Design review of a minibinder against a Xanthomonas BLUF domain-containing protein

The starting design is a 65-residue minibinder that pairs its first strand with a strand of its target, a BLUF domain-containing protein from Xanthomonas. Its second helix rests against a target helix, and its C-terminal tail reaches into a largely hydrophobic pocket.

Target sequence: MKNLPLYAVAYVSEVRRPMSVAEIDRLLVSASARNGQLGVTGVLLHDGLRFFQYIEGAPANVREIYDRIKLSSRHDLIAEVYNGPITERHFPGWQMACRKVEIGSIVQISAQRWDRTRIALAAAGTKPEAIRQLLAFWDES

Starting design: MKEIAFKKIRDGKEFIIESPKDDKELDKRYEDVKKNTKDEDYYKLFKAYYEAKKNVDKLPPDDYI

Backbone model:
Amino acid sequence: MKNLPLYAVAYVSEVRRPMSVAEIDRLLVSASARNGQLGVTGVLLHDGLRFFQYIEGAPANVREIYDRIKLSSRHDLIAEVYNGPITERHFPGWQMACRKVEIGSIVQISAQRWDRTRIALAAAGTKPEAIRQLLAFWDES
Amino acid sequence: MKEIAFKKIRDGKEFIIESPKDDKELDKRYEDVKKNTKDEDYYKLFKAYYEAKKNVDKLPPDDYI
């Protein structure tokens, strides 16, 4: 069967005001429900001040989600880390996986090599270093 | 555990909600959670997920991430 095109966005945002655990959980379960409906997979890191999120799926759905994220009044986008095609899903089966991380972790993952050559042109069956580093947040569980 | 709707790791505690196949399974699991869970944090999380699934077409702008 033909492989359908895939797209990914990774971004960093900063909360406008401190958010409680319950408020963060509400955002996450809402994202999970949306992602399930739209066939989107991805992961999110938060450190109390910032979010880093990577999402992947059909190009129209990923772009629509990103456009709506830009309109949220709860946080402001401060960096677009990746926005482009990918060759395969890197988080298949994860509608929303979330991890609280230490201050500095979001900067570190954002500083990985997210350029289009490494991400969009990765050979099938390989993982770009930035993706391997992102996945590593879940390896110690 | 093939598909995960929601997975959260916070302070060493892991919360997992497996993806339901359909609304019938979702409803059944919610009734089971209401009746049987002793973990109040998990109950609150599952309840929030259930409500989000039922209202996904009406997500408030402020709940977008």

All structures and outcomes here come from computational prediction, and none has been measured.

1. F6S + V56E changes the binder's strand, where F6 touches target L28, V29, S32 and M96, and its loop, where V56 meets target A33, R34 and Q37. Predicted affinity is far lower. The binder can no longer be placed reliably, probably because hydrophobic contact is lost, though neither swap can be blamed alone.

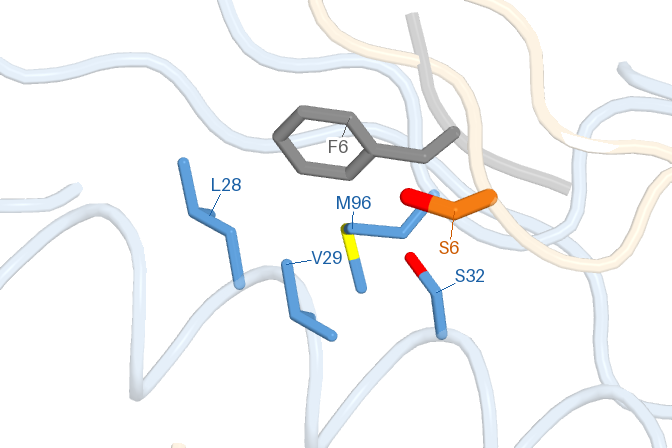
F6S beside target L28, V29, S32 and M96, with the old side chain gray, the new one orange and target residues blue. The close-ups each come from a single predicted structure, whose polar contacts are dashed; some don't hold up in repeat predictions, and the text doesn't count them.

2. K8I + I9V alters strand neighbours: K8 forms a salt bridge with target D25, and I9 pairs with the backbone of target C98 and K100. Predicted affinity holds about level. V9 keeps the pairing, while I8 touches target L28 and binder D11 gains a salt bridge to target K100, perhaps offsetting the lost one.

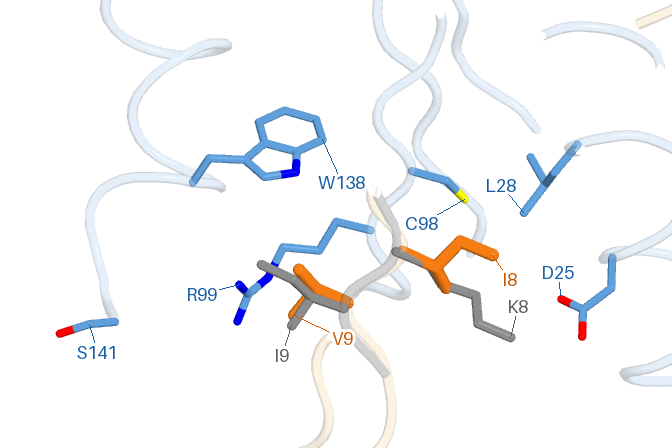
K8I + I9V near target D25, L28, C98 and R99.

3. K7V replaces a lysine that lies against target A97 and W138 and makes backbone hydrogen bonds with target M96 and C98. There is little change in predicted affinity. Valine loses target W138 but keeps the rest, suggesting that the backbone matters more here than the charge.

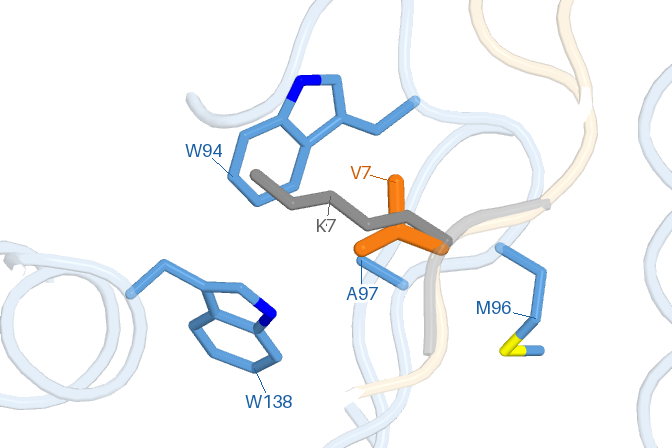
K7V with target W94, M96, A97 and W138.

4. A52M lengthens a side chain on the binder's second helix that touches target V29. Predicted affinity comes out much lower. Methionine also reaches target S30, but binder K53 loses target A33. The added bulk may disturb the close fit between the helices.

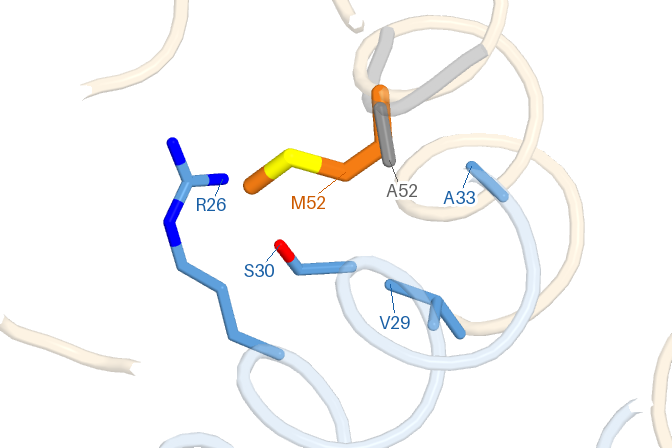
A52M facing target R26, V29, S30 and A33.

5. Y49K + I65L changes a helix residue resting on target V29 and the binder's last residue, which sits among target L27, L44 and F51. The candidate is about equal in predicted affinity. K49 moves to target S32 and hydrogen-bonds to target Q95, while L65 keeps the pocket contacts and adds target L28 and A31. Leucine seems a workable substitute there.

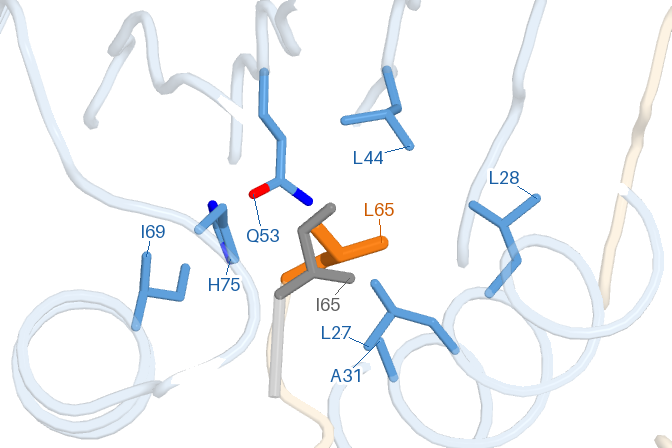
I65L among target L27, L28, A31 and L44.

6. R10L + A52H replaces an arginine that touches target V21 and forms a salt bridge with target D25, along with the alanine facing target V29. Predicted affinity is lower. L10 trades its partners for target K100, H52 reaches target S30, and binder K53 again loses target A33. This fits crowding at position 52, though the missing salt bridge may contribute.

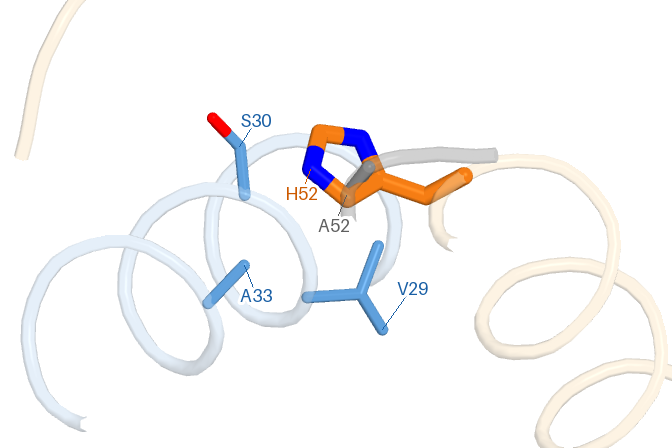
A52H beside target V29, S30 and A33.

7. K7L returns to the lysine lying against target A97 and W138. Predicted affinity is essentially unchanged. Leucine touches target W94 and A97 with the strand pairing intact, another sign that this position tolerates different side chains.

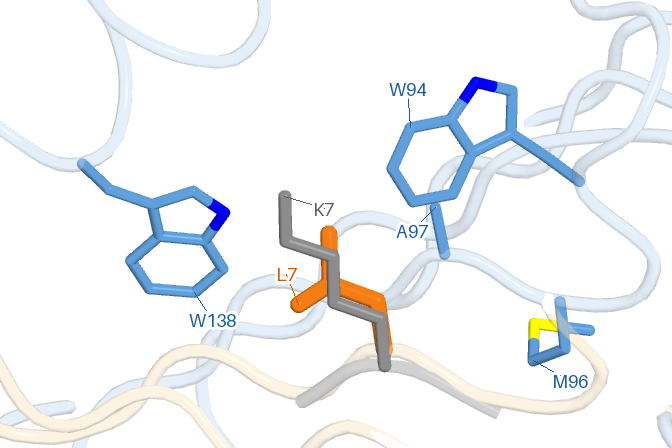
K7L near target W94, M96, A97 and W138.

8. V56N + I65L combines the pocket swap beside target L27, L44 and F51 with a change to the valine on target A33, R34 and Q37. The result is lower predicted affinity. L65 stays in the pocket, but N56 finds no lasting partner and binder D57 loses its hydrogen bond to target Q37. Since candidate 5 tolerates I65L, V56N is the likelier cause.

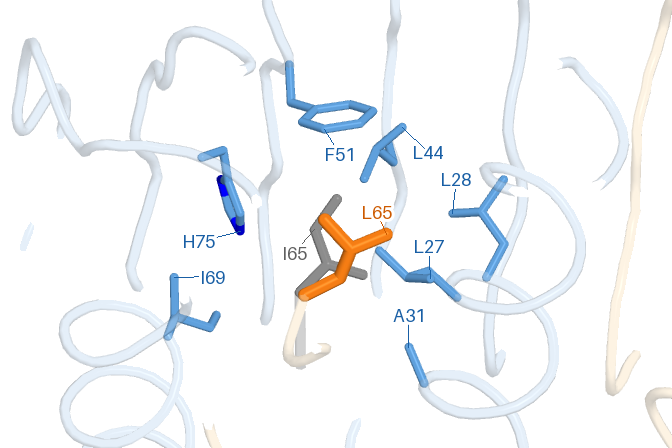
I65L surrounded by target L27, L28, L44, F51 and H75.

9. K8L + D63Y replaces the lysine paired with target D25 and a tail aspartate that touches target L27 and forms a salt bridge with target R74. Predicted affinity is higher, and this candidate succeeds the start as the working design. L8 meets target C98, Y63 lies against target L27 and S30, and binder D11 pairs with target K100. Nonpolar contact may be worth more than the original salt bridges, but the swaps' effects cannot be separated.

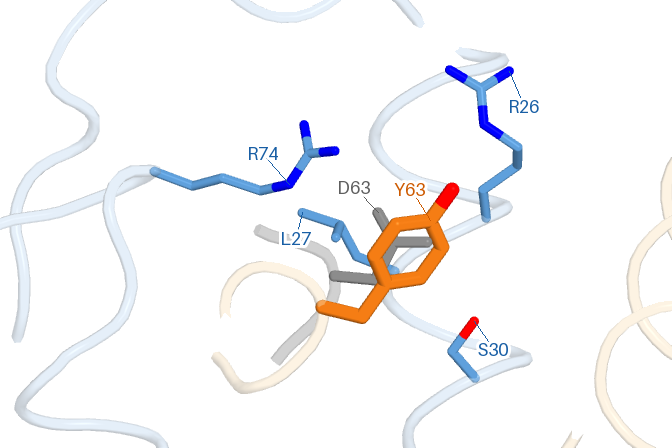
D63Y with target R26, L27, S30 and R74.

10. Y64I changes a tail tyrosine that touches target R34, I65, R68 and I69 and hydrogen-bonds to target R68. Predicted affinity is lower than the working design's. Isoleucine retains only packing against target R34 and R68, so the ring's reach and its hydroxyl probably help.

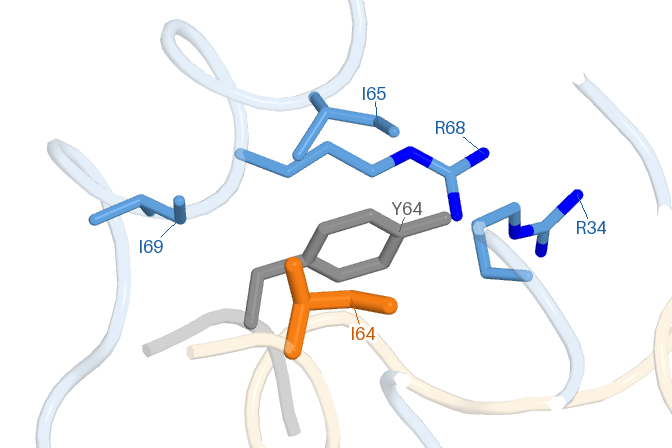
Y64I against target R34, I65, R68 and I69.

11. K7Q + L8Y alters the lysine beside target A97 and W138 and the leucine on target C98. This pair gives higher predicted affinity, and both swaps enter the working design. Q7 hydrogen-bonds to target W94, while Y8 spreads across target L28, H46, C98 and R99 and hydrogen-bonds to that histidine. The broad ring contact is a plausible reason, although Q7 may share the credit.

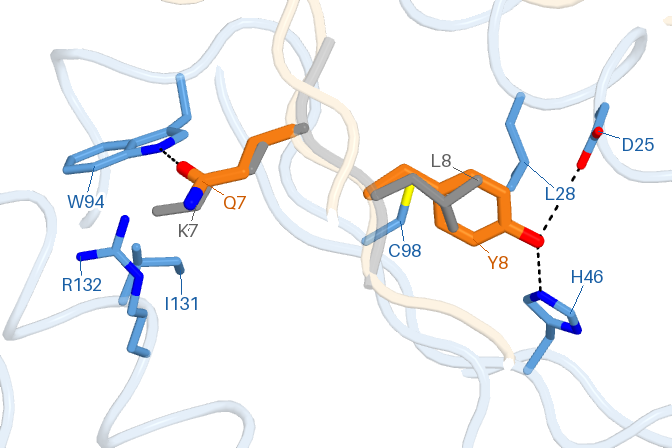
K7Q + L8Y near target L28, H46, W94 and C98.

12. D57N removes the charge from a loop residue that hydrogen-bonds to target Q37. Predicted affinity barely moves, and the swap is not kept. Asparagine makes the same bond, so the charge appears unnecessary.

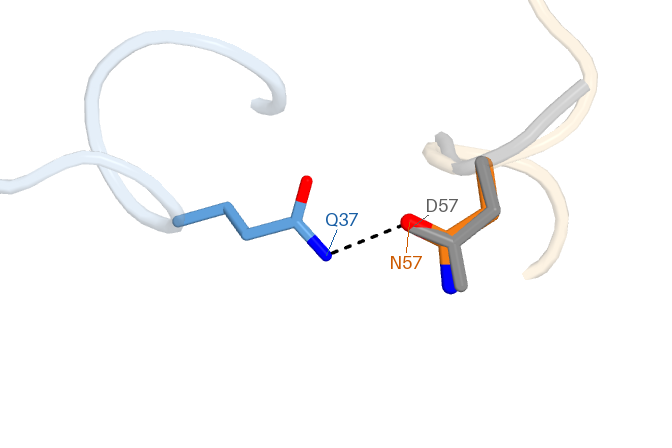
D57N beside target Q37.

13. Y8R + V56Y replaces the tyrosine on target L28, H46, C98 and R99 and the valine on target A33 and Q37. Far lower predicted affinity follows. R8 forms a salt bridge with target D25 but gives up target H46, C98 and R99, while Y56 keeps only target Q37. Poorer fit at either site could account for the drop.

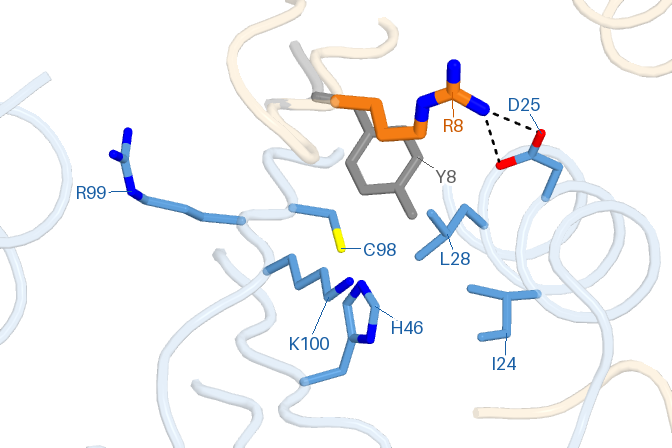
Y8R among target D25, L28, H46, C98 and R99.

14. F6V shrinks the strand residue now touching target L28, V29, S32, M96 and C98. Predicted affinity is higher, so V6 joins the working design. Valine touches only target L28, and the contacts do not explain the gain. Its preference for strands, or relief of crowding, may play a part.

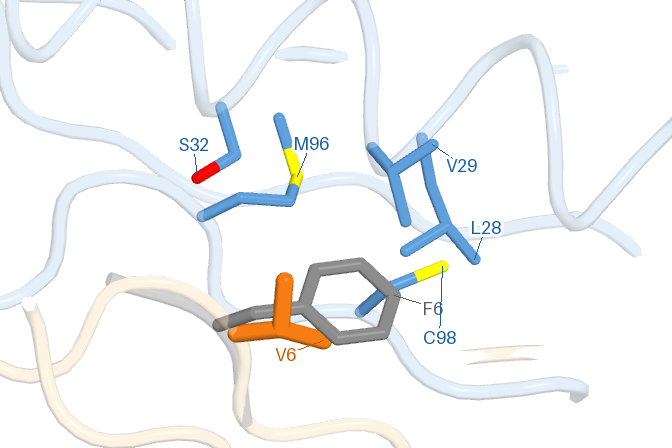
F6V with target L28, V29, S32, M96 and C98.

15. L45N + A48Q puts amides on the binder's second helix, where L45 rests on target D25 and V29 and A48 grazes that valine. Predicted affinity is much lower. Q48 hydrogen-bonds to the backbone of target R26, but N45 hardly reaches the target, and binder A5, Y8 and I9 lose hydrogen bonds. The leucine may help seat helix and strand together, though its role is not isolated.

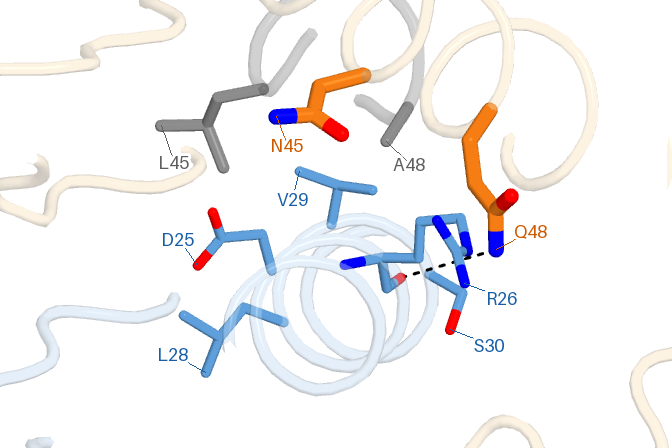
L45N + A48Q facing target D25, R26 and V29.

16. I4L changes a strand residue that touches target W94 and pairs with the backbone of target G93 and Q95. Predicted affinity stays about the same, and the working design keeps I4. Leucine reproduces those contacts, so the branching seems unimportant here.

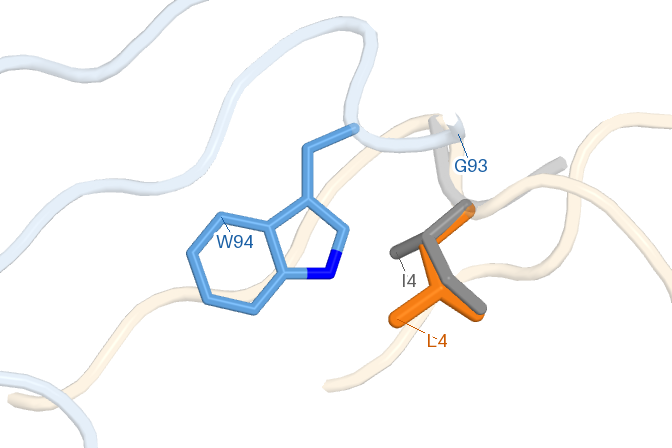
I4L next to target G93 and W94.

17. L45V + I65R alters the leucine on target D25 and V29 and the terminal isoleucine among target L27, L44, F51 and H75. This candidate has far lower predicted affinity. V45 loses target V29, while R65 hydrogen-bonds to target H75 but loses target F51. A charge in the hydrophobic pocket is probably costly, and the shorter helix side chain may add to the loss.

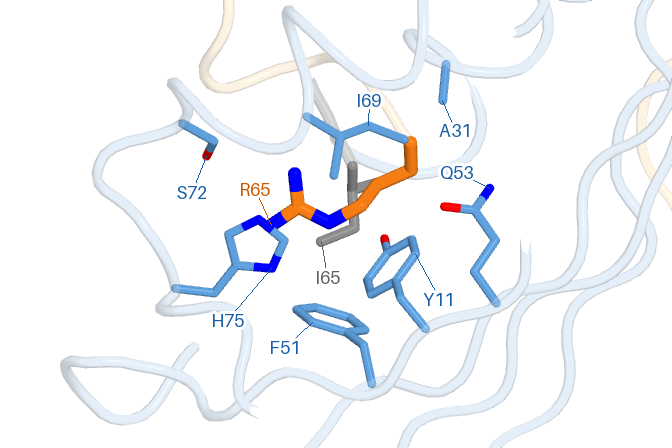
I65R near target F51, Q53, I69 and H75.

18. A5I + Y63D enlarges an alanine whose backbone bonds to target S32 and M96, and restores aspartate where tyrosine now touches target R26. Predicted affinity ends up much lower. I5 takes over binder I4's backbone bonds to target G93 and Q95, suggesting that the strand slips out of register. D63 forms a salt bridge with target R26, and either the slip or the missing ring could be responsible.

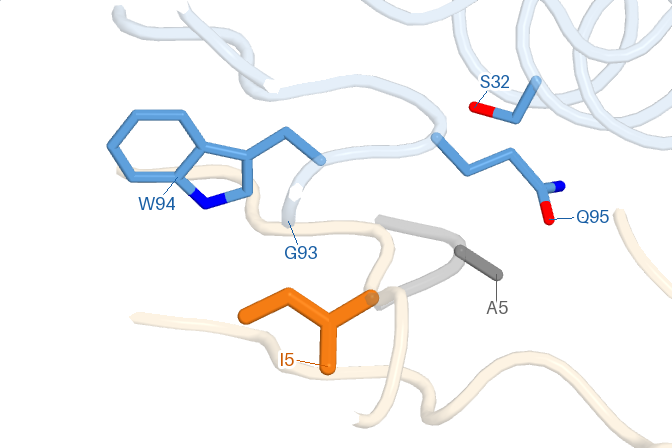
A5I with target S32, G93, W94 and Q95.

The best design is candidate 14, which carries F6V + K7Q + K8Y + D63Y relative to the start. Its predicted affinity is far higher than the starting design's, and its interface is modelled with confidence.

Final design: MKEIAVQYIRDGKEFIIESPKDDKELDKRYEDVKKNTKDEDYYKLFKAYYEAKKNVDKLPPDYYI

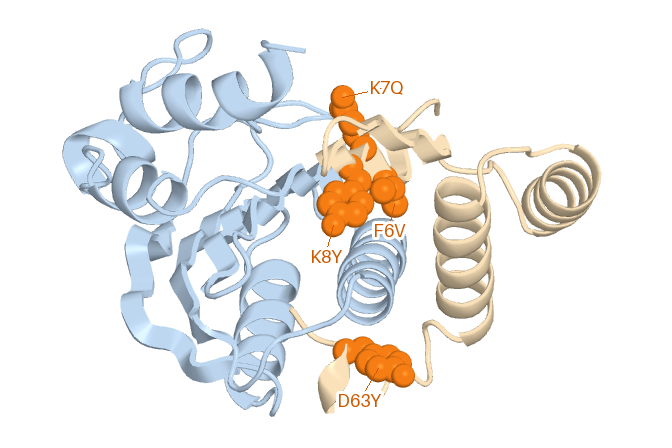
The final complex, with the target pale blue, the binder pale orange and side chains that differ from the start as orange spheres.

The predictions favor a binder whose residues 4 to 9 pair, backbone to backbone, along target G93 to K100. On that strand, valine is preferred to phenylalanine at 6, and the best design has alanine at 5 and a tyrosine at 8 that reaches target L28, H46 and C98. Binder position 4 accepts isoleucine or leucine, and position 7 is tolerant. Against the target helix, the favored binder residues are leucine at 45, a small alanine at 52 and a compact, nonpolar valine at 56. In the tail, they are tyrosines at 63 and 64, with isoleucine or leucine at 65 to fill the pocket.

The clearest things to avoid in the binder are bulk at 52 and loss of the tyrosine at 64. Paired swaps also argue, less directly, against isoleucine at 5, serine at 6, arginine at 8 or 65, shorter or polar residues at 45, and polar or large residues at 56. Overall, the predictions favor an undisturbed strand pairing and well-fitted nonpolar contacts over salt bridges at binder positions 8 and 63.